Client: The target is a bacterial EthD domain-containing protein: MIKISFLYPHSKGGKFDMDYYLQRHMPRAIALFGAHPGYRGVAVERGLGAGAPGSDPAFTVMCHFLFESVPDFVAAAKAAGNELQLDIPNYTDAVPVVQISEVLTIG
The starting nanobody is: EVQLVESGGGLVQPGGSLTLSCAASGFTFSSLGFAWYRQAPGKKRELVAFILTDGGTFYMDSVKGRFTISRDNAKNSVYLQMNSLRAEDTAVYYCAALRLRIFRLSWGQGTLVTVSS

A model of the two together, with the target as the first chain:
Amino acid sequence: MIKISFLYPHSKGGKFDMDYYLQRHMPRAIALFGAHPGYRGVAVERGLGAGAPGSDPAFTVMCHFLFESVPDFVAAAKAAGNELQLDIPNYTDAVPVVQISEVLTIG
Amino acid sequence: EVQLVESGGGLVQPGGSLTLSCAASGFTFSSLGFAWYRQAPGKKRELVAFILTDGGTFYMDSVKGRFTISRDNAKNSVYLQMNSLRAEDTAVYYCAALRLRIFRLSWGQGTLVTVSS
Repeated sequence: MIKISFLYPHSKGGKFDMDYYLQRHMPRAIALFGAHPGYRGVAVERGLGAGAPGSDPAFTVMCHFLFESVPDFVAAAKAAGNELQLDIPNYTDAVPVVQISEVLTIG
Repeated sequence: EVQLVESGGGLVQPGGSLTLSCAASGFTFSSLGFAWYRQAPGKKRELVAFILTDGGTFYMDSVKGRFTISRDNAKNSVYLQMNSLRAEDTAVYYCAALRLRIFRLSWGQGTLVTVSS
């Protein structure tokens, strides 16, 4: 099982439209990815802070997709085209950091 | 549990029209997003159109301008109006419901549409 993480860096004066993200962007992402046989789920997280009390989070929002394998994700992404990438400016001025990880344990 | 039943599939000539219906039950209809998917023989299931809880829609480029997705909250039903049908629209069409709070899809059984001379 693999995880594809979209990490939206926090910045002073940066913008993130959470309502658009949850009500417009994420439903489209699920409609595009969620029918793929290798799709396993998604988590969306709002940053609450860093390790120090009262500090700004490193990431304002994180989105984690779960797929059976990297080829499954690549196939789903190819079928989706650039729809999701083109939608990013509609909810944020951040450039997401993208990481693909192997899931070693689930607690 | 969301239950979905598609109907309205059949044989139609190129250039013709057809309306698909999807009756939903087992969950609060107004809290669900809905989509139509299709799967042609030998091909992967693909998104056709999606409708949000507030009625906002989006369409894949291959059907834009020819297909219209709609919902009727009073009848707990979702529709796909298909116009100007082409041979490449031949597929099994599936209704799907999206539970937006948990981002999960539930599937209907599918209805066959054949576009042939």

Consultant: All the structures and binding changes discussed here are computational predictions, not measurements.

Client: Numbering sequentially along each chain, the first mutant is D54S. In the binder's CDR2, D54 forms a salt bridge with the target's R24. What does serine do?

Consultant: It is predicted to destabilize the complex severely, and no reliable binding pose emerges. Serine is short and neutral, so the likely cost is the lost charge pairing with R24. The starting design remains the running best.

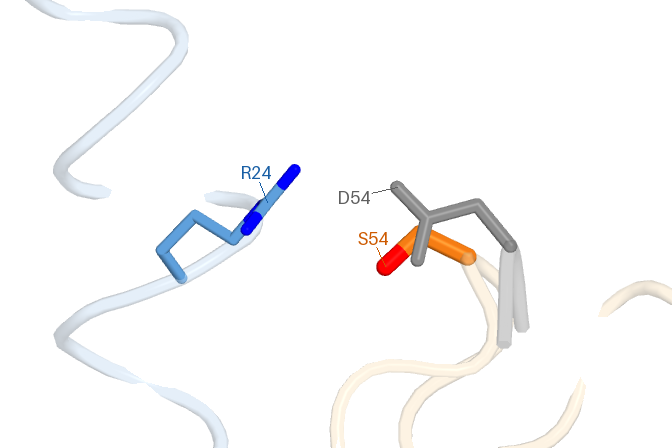
D54S is shown beside target R24, with the old side chain gray, the new one orange and target residues blue. In every panel, a dashed line is a polar contact in that particular model; the text goes by what most predictions agree on, which may be fewer bonds.

Client: What about L98I+L105Y in CDR3? L98 rests against the target's P27 and I30, and L105 against I30 and G34.

Consultant: Computed binding goes down sharply, with no dependable pose to inspect. Isoleucine branches closer to the backbone and tyrosine adds a large ring. Either could spoil the fit against the target helix, but this mutant cannot separate them.

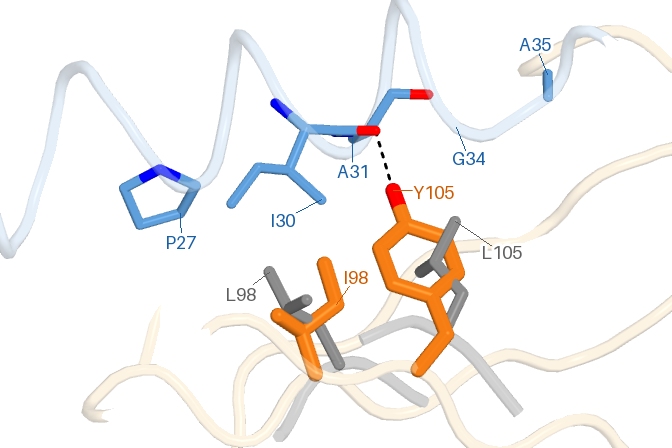
L98I+L105Y is shown with target P27, I30, A31, G34 and A35.

Client: L52T changes a CDR2 leucine that lies against the target's R24 and P27. How does it fare?

Consultant: It is expected to reduce affinity, and the binder's placement becomes uncertain. Threonine is shorter and more polar, so it probably covers less of the proline ring and the hydrocarbon stretch of the arginine.

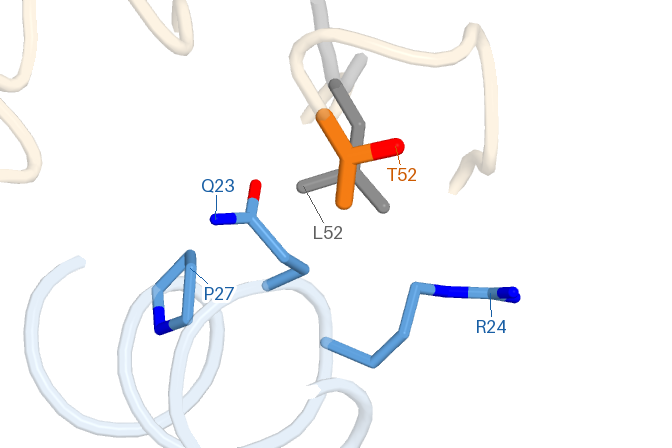
L52T appears beside target Q23, R24 and P27.

Client: In CDR3, F103 touches the target's L22, M26, I30 and V42. What happens with F103L?

Consultant: The modelled interface improves, and this mutant becomes the running best. L103 keeps M26, I30 and V42 while giving up L22. This hydrophobic patch, where a helix meets a strand, may accommodate a compact, flexible side chain more comfortably than a rigid ring.

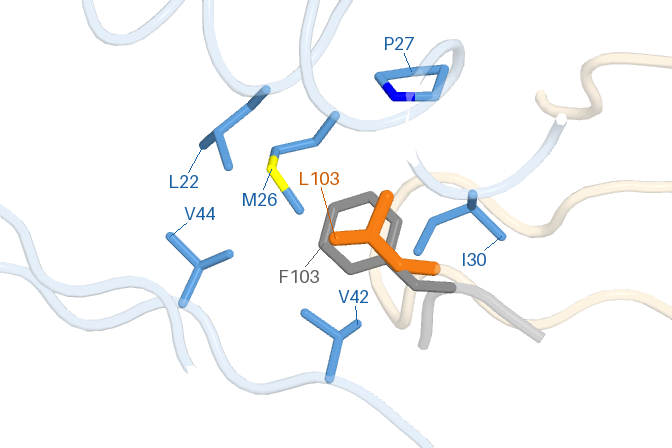
F103L is shown among target L22, M26, P27, I30, V42 and V44.

Client: With L103 carried forward, what does L105V do to the leucine lying over the target's I30 and G34?

Consultant: It is expected to reduce affinity greatly, and it yields no trustworthy pose. Glycine has no side chain, so a partner must reach in to cover the helix at G34. Valine may be too short or branch too early for that.

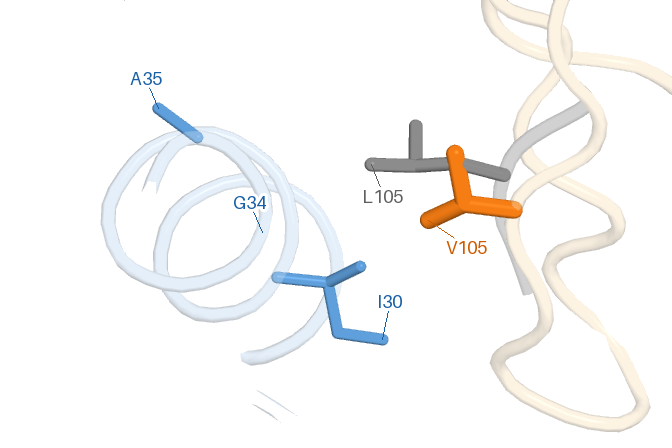
L105V is drawn with target I30, G34 and A35.

Client: And L98R+L103K? L98 meets the target's P27 and I30, while L103 meets M26, I30 and V42.

Consultant: The pair is predicted to destabilize the complex badly, leaving the pose unresolved. Both edits bring positive charges to nonpolar surfaces. Burying a charge without a partner is costly, which is a plausible cause, though each edit's share is unknown.

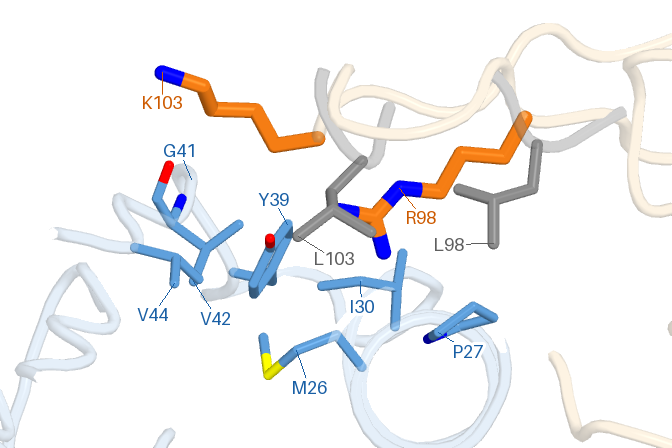
L98R+L103K is laid onto the earlier design's pose, with target M26, P27, I30, Y39, G41, V42 and V44.

Client: How about L103W alone, at that same patch of target M26, I30 and V42?

Consultant: Computed binding goes down. Tryptophan keeps those contacts and adds the target's L22 and P27, but the binder's L105 loses I30. The large ring seems to disturb its neighbour's packing, so touching more residues need not mean fitting better.

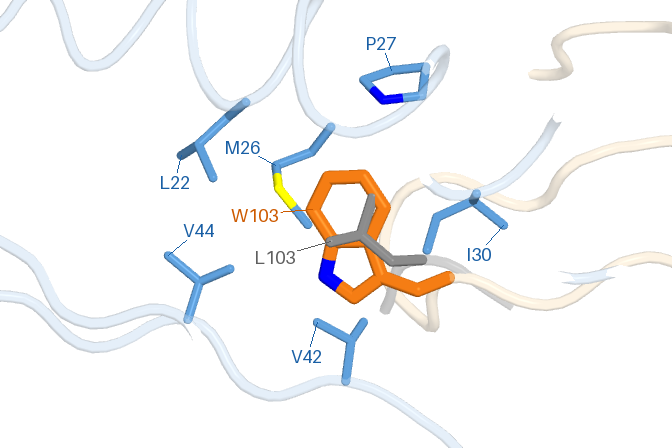
L103W appears among target L22, M26, P27, I30, V42 and V44.

Client: L98Y replaces the binder leucine that spans the target's P27 and I30. What is the result?

Consultant: The modelled interface deteriorates. Y98 holds P27 but loses I30. The binder's L100 trades target P27 for Q23, and its framework R45 picks up target A35. Tyrosine probably fits the space less well than leucine and rearranges the packing around it.

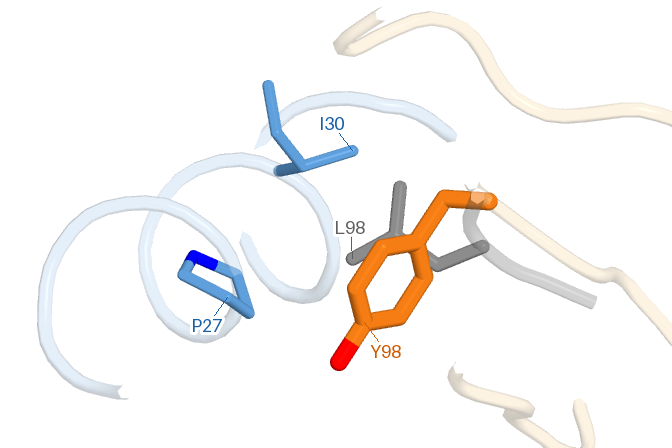
L98Y is shown against target P27 and I30.

Client: What does D54W do, in place of the aspartate paired with the target's R24?

Consultant: Computed binding falls steeply, and no convincing pose is found. Tryptophan can stack against arginine in some settings, but there is no sign of that here. Since small and large neutral replacements both fare badly, the negative charge is probably what matters.

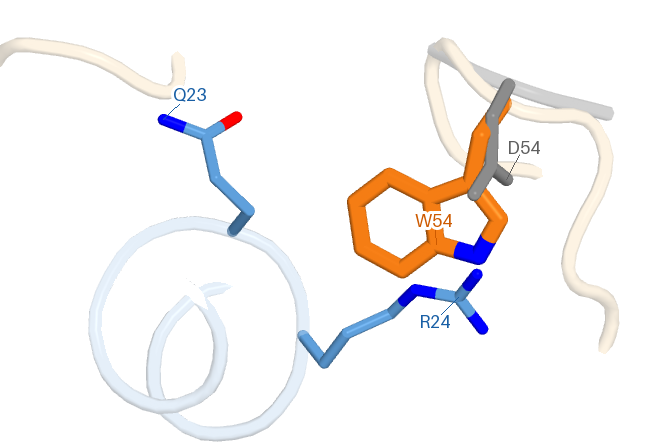
D54W is laid onto the earlier design's pose, beside target Q23 and R24.

Client: In the running best, F58 in CDR2 touches the target's E83, and L100 in CDR3 touches P27. What about F58Y+L100F?

Consultant: That combination is expected to reduce affinity substantially. Its pose is too uncertain for contacts to explain why. The added hydroxyl at 58 or the larger ring at 100 could be responsible, as could both.

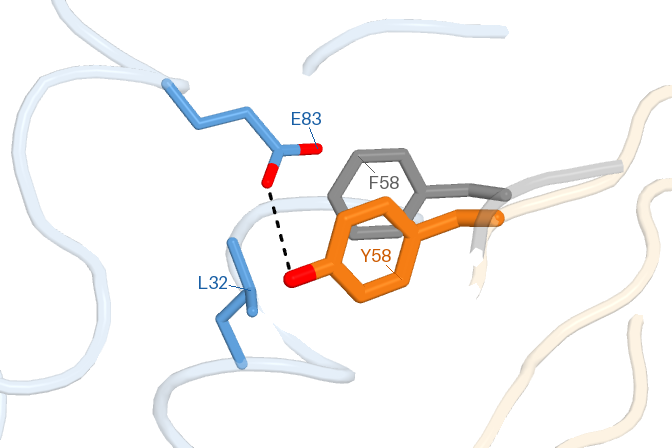
The F58Y edit is shown with target L32 and E83.

Client: And F58K by itself, replacing the ring next to the target's E83?

Consultant: It is predicted to destabilize the complex strongly, again without a reliable pose. Lysine could in principle pair with glutamate, but a nearby opposite charge does not guarantee a salt bridge. The nonpolar surface of phenylalanine may be worth more here.

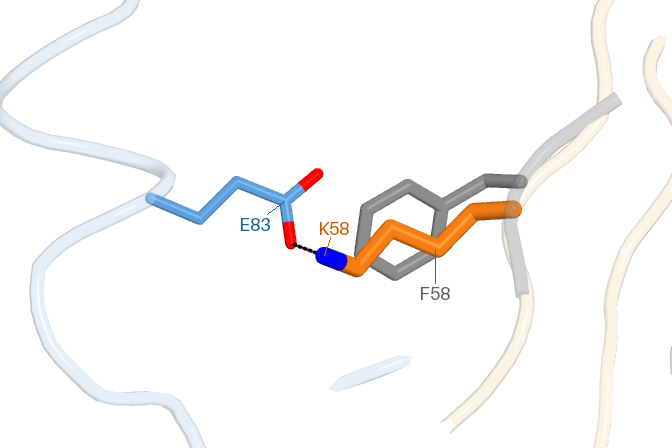
F58K is drawn beside target E83.

Client: How does T53H+L105I compare? T53 in CDR2 only grazes the target's Q23, while L105 covers I30 and G34.

Consultant: The modelled interface deteriorates. H53 still just brushes Q23, and I105 keeps I30 but loses G34. The binder's L98 gains target A31, while its W107 loses target A35. Poorer coverage of the helix end is a plausible cause, in line with L105V, although histidine may contribute.

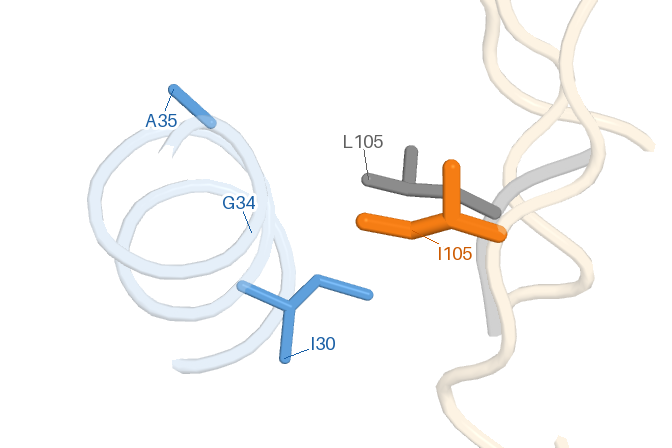
The L105I edit appears with target I30, G34 and A35.

Client: What happens with T53N+L100V? T53 has that faint contact with the target's Q23, and L100 leans on P27.

Consultant: Computed binding goes up, so both edits join L103 in the running best. N53 remains at the fringe of Q23, and V100 only skims the target's L22, Q23 and P27, while the binder's L103 now reaches P27. A smaller residue at 100 may let CDR3 settle closer, but neither edit can be credited alone.

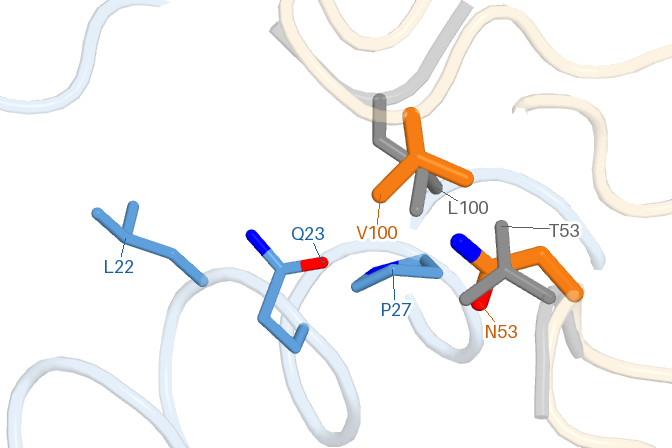
T53N+L100V is shown with target L22, Q23 and P27.

Client: From there, what does F50I+N53L do? F50 in CDR2 now lies across the target's P27, R28 and A31, and N53 hardly reaches Q23.

Consultant: It is expected to reduce affinity. I50 retains R28 and A31 but loses P27, and L53 makes no lasting contact. The binder's F58 also moves from target E83 to R28. A broad ring at 50 probably spans the helix better, though the edit at 53 could matter too.

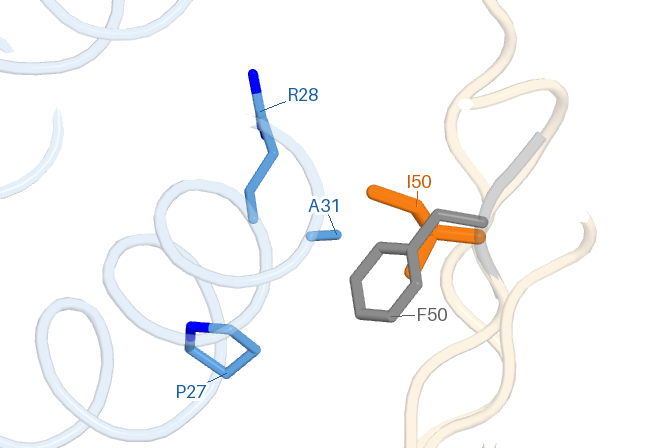
The F50I edit is drawn against target P27, R28 and A31.

Client: What about L52Y, at the binder leucine resting on the target's R24 and P27?

Consultant: It is predicted to stabilize the complex greatly and becomes the running best. Y52 preserves both contacts and adds a hydrogen bond to the backbone of R24. The binder's R45 gains target A35, and its F58 switches from E83 to R28. Tyrosine likely succeeds by combining a packing surface with a hydroxyl on a long reach, which threonine lacks.

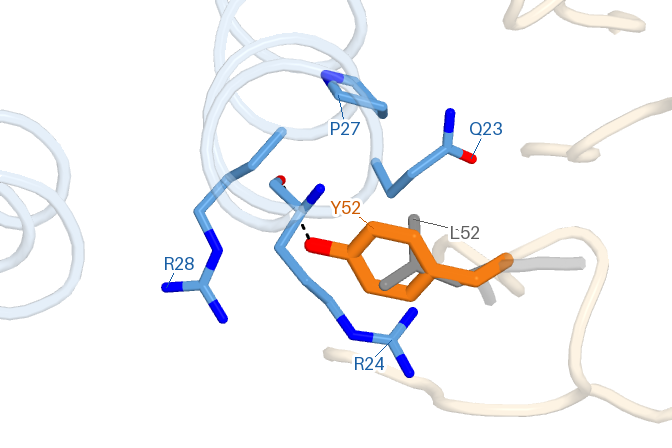
L52Y is shown with target Q23, R24, P27 and R28.

Client: With Y52 in place, F58 sits against the target's R28, and L105 still covers I30 and G34. How does F58Q+L105N fare?

Consultant: The modelled interface deteriorates markedly, and the pose shifts. Q58 has no stable partner, and N105 merely grazes the target's R40. The binder's Y52 loses its hydrogen bond, R45 leaves A35, and F50 trades P27 for R28. Binder Y37 gains target G34 and N53 hydrogen-bonds to Q23, but these do not compensate. The polar amides probably remove packing that holds the binder in position.

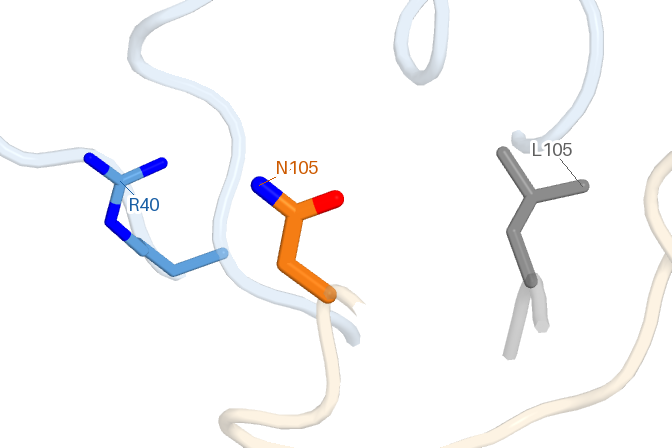
The L105N edit appears near target R40, with the old binder laid onto the new pose.

Client: And L98F+L105W? In the running best, L98 contacts the target's P27 and I30, and L105 contacts I30 and G34.

Consultant: Computed binding goes down by a wide margin. F98 keeps the same partners, while W105 touches I30 and A31 but not G34. The binder's R45 and W107 both lose target A35, and L103 loses P27, although F58 regains E83. Together, the rings may hold neighbouring residues away from the helix.

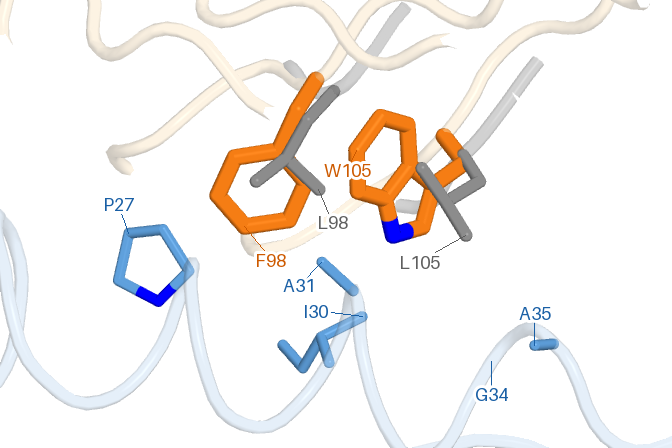
L98F+L105W is shown with target P27, I30, A31, G34 and A35.

Client: Which design ranks best overall?

Consultant: The one carrying L52Y+T53N+L100V+F103L. Its interface is confidently predicted, and the edits together are expected to enhance affinity greatly over the start. Its sequence is: EVQLVESGGGLVQPGGSLTLSCAASGFTFSSLGFAWYRQAPGKKRELVAFIYNDGGTFYMDSVKGRFTISRDNAKNSVYLQMNSLRAEDTAVYYCAALRVRILRLSWGQGTLVTVSS

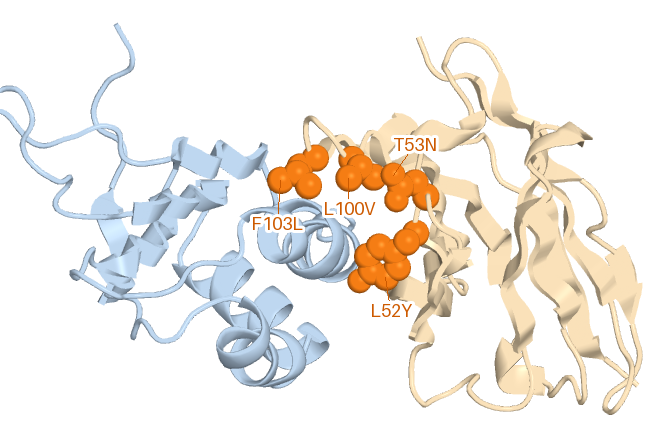
The whole final complex shows the target in pale blue and the binder in pale orange, with side chains that differ from the start as orange spheres.

Client: So what does this target want from a binder?

Consultant: The predictions favor close hydrophobic packing along the target helix bearing P27, I30 and A31, with polar anchors at either end. At the target's R24, they favor binder D54 for a salt bridge and Y52 for packing and a backbone hydrogen bond. At the other end, framework Y37 hydrogen-bonds to the backbone of target A31, while binder R45, L47, M60 and W107 cover the area around target L32 and A35, though none of these framework positions is varied.

In CDR3, the predictions favor leucines at 98, 103 and 105 around the target's I30, with L103 extending to M26 and V42. In CDR2, phenylalanine appears to suit 50 and 58. Binder N53 and V100 sit at the edge and are supported only as a pair.

The models argue against neutralizing 54, shortening 52 or 105, putting bulky rings in place of the three leucines, and bringing charged or strongly polar side chains into the hydrophobic contacts.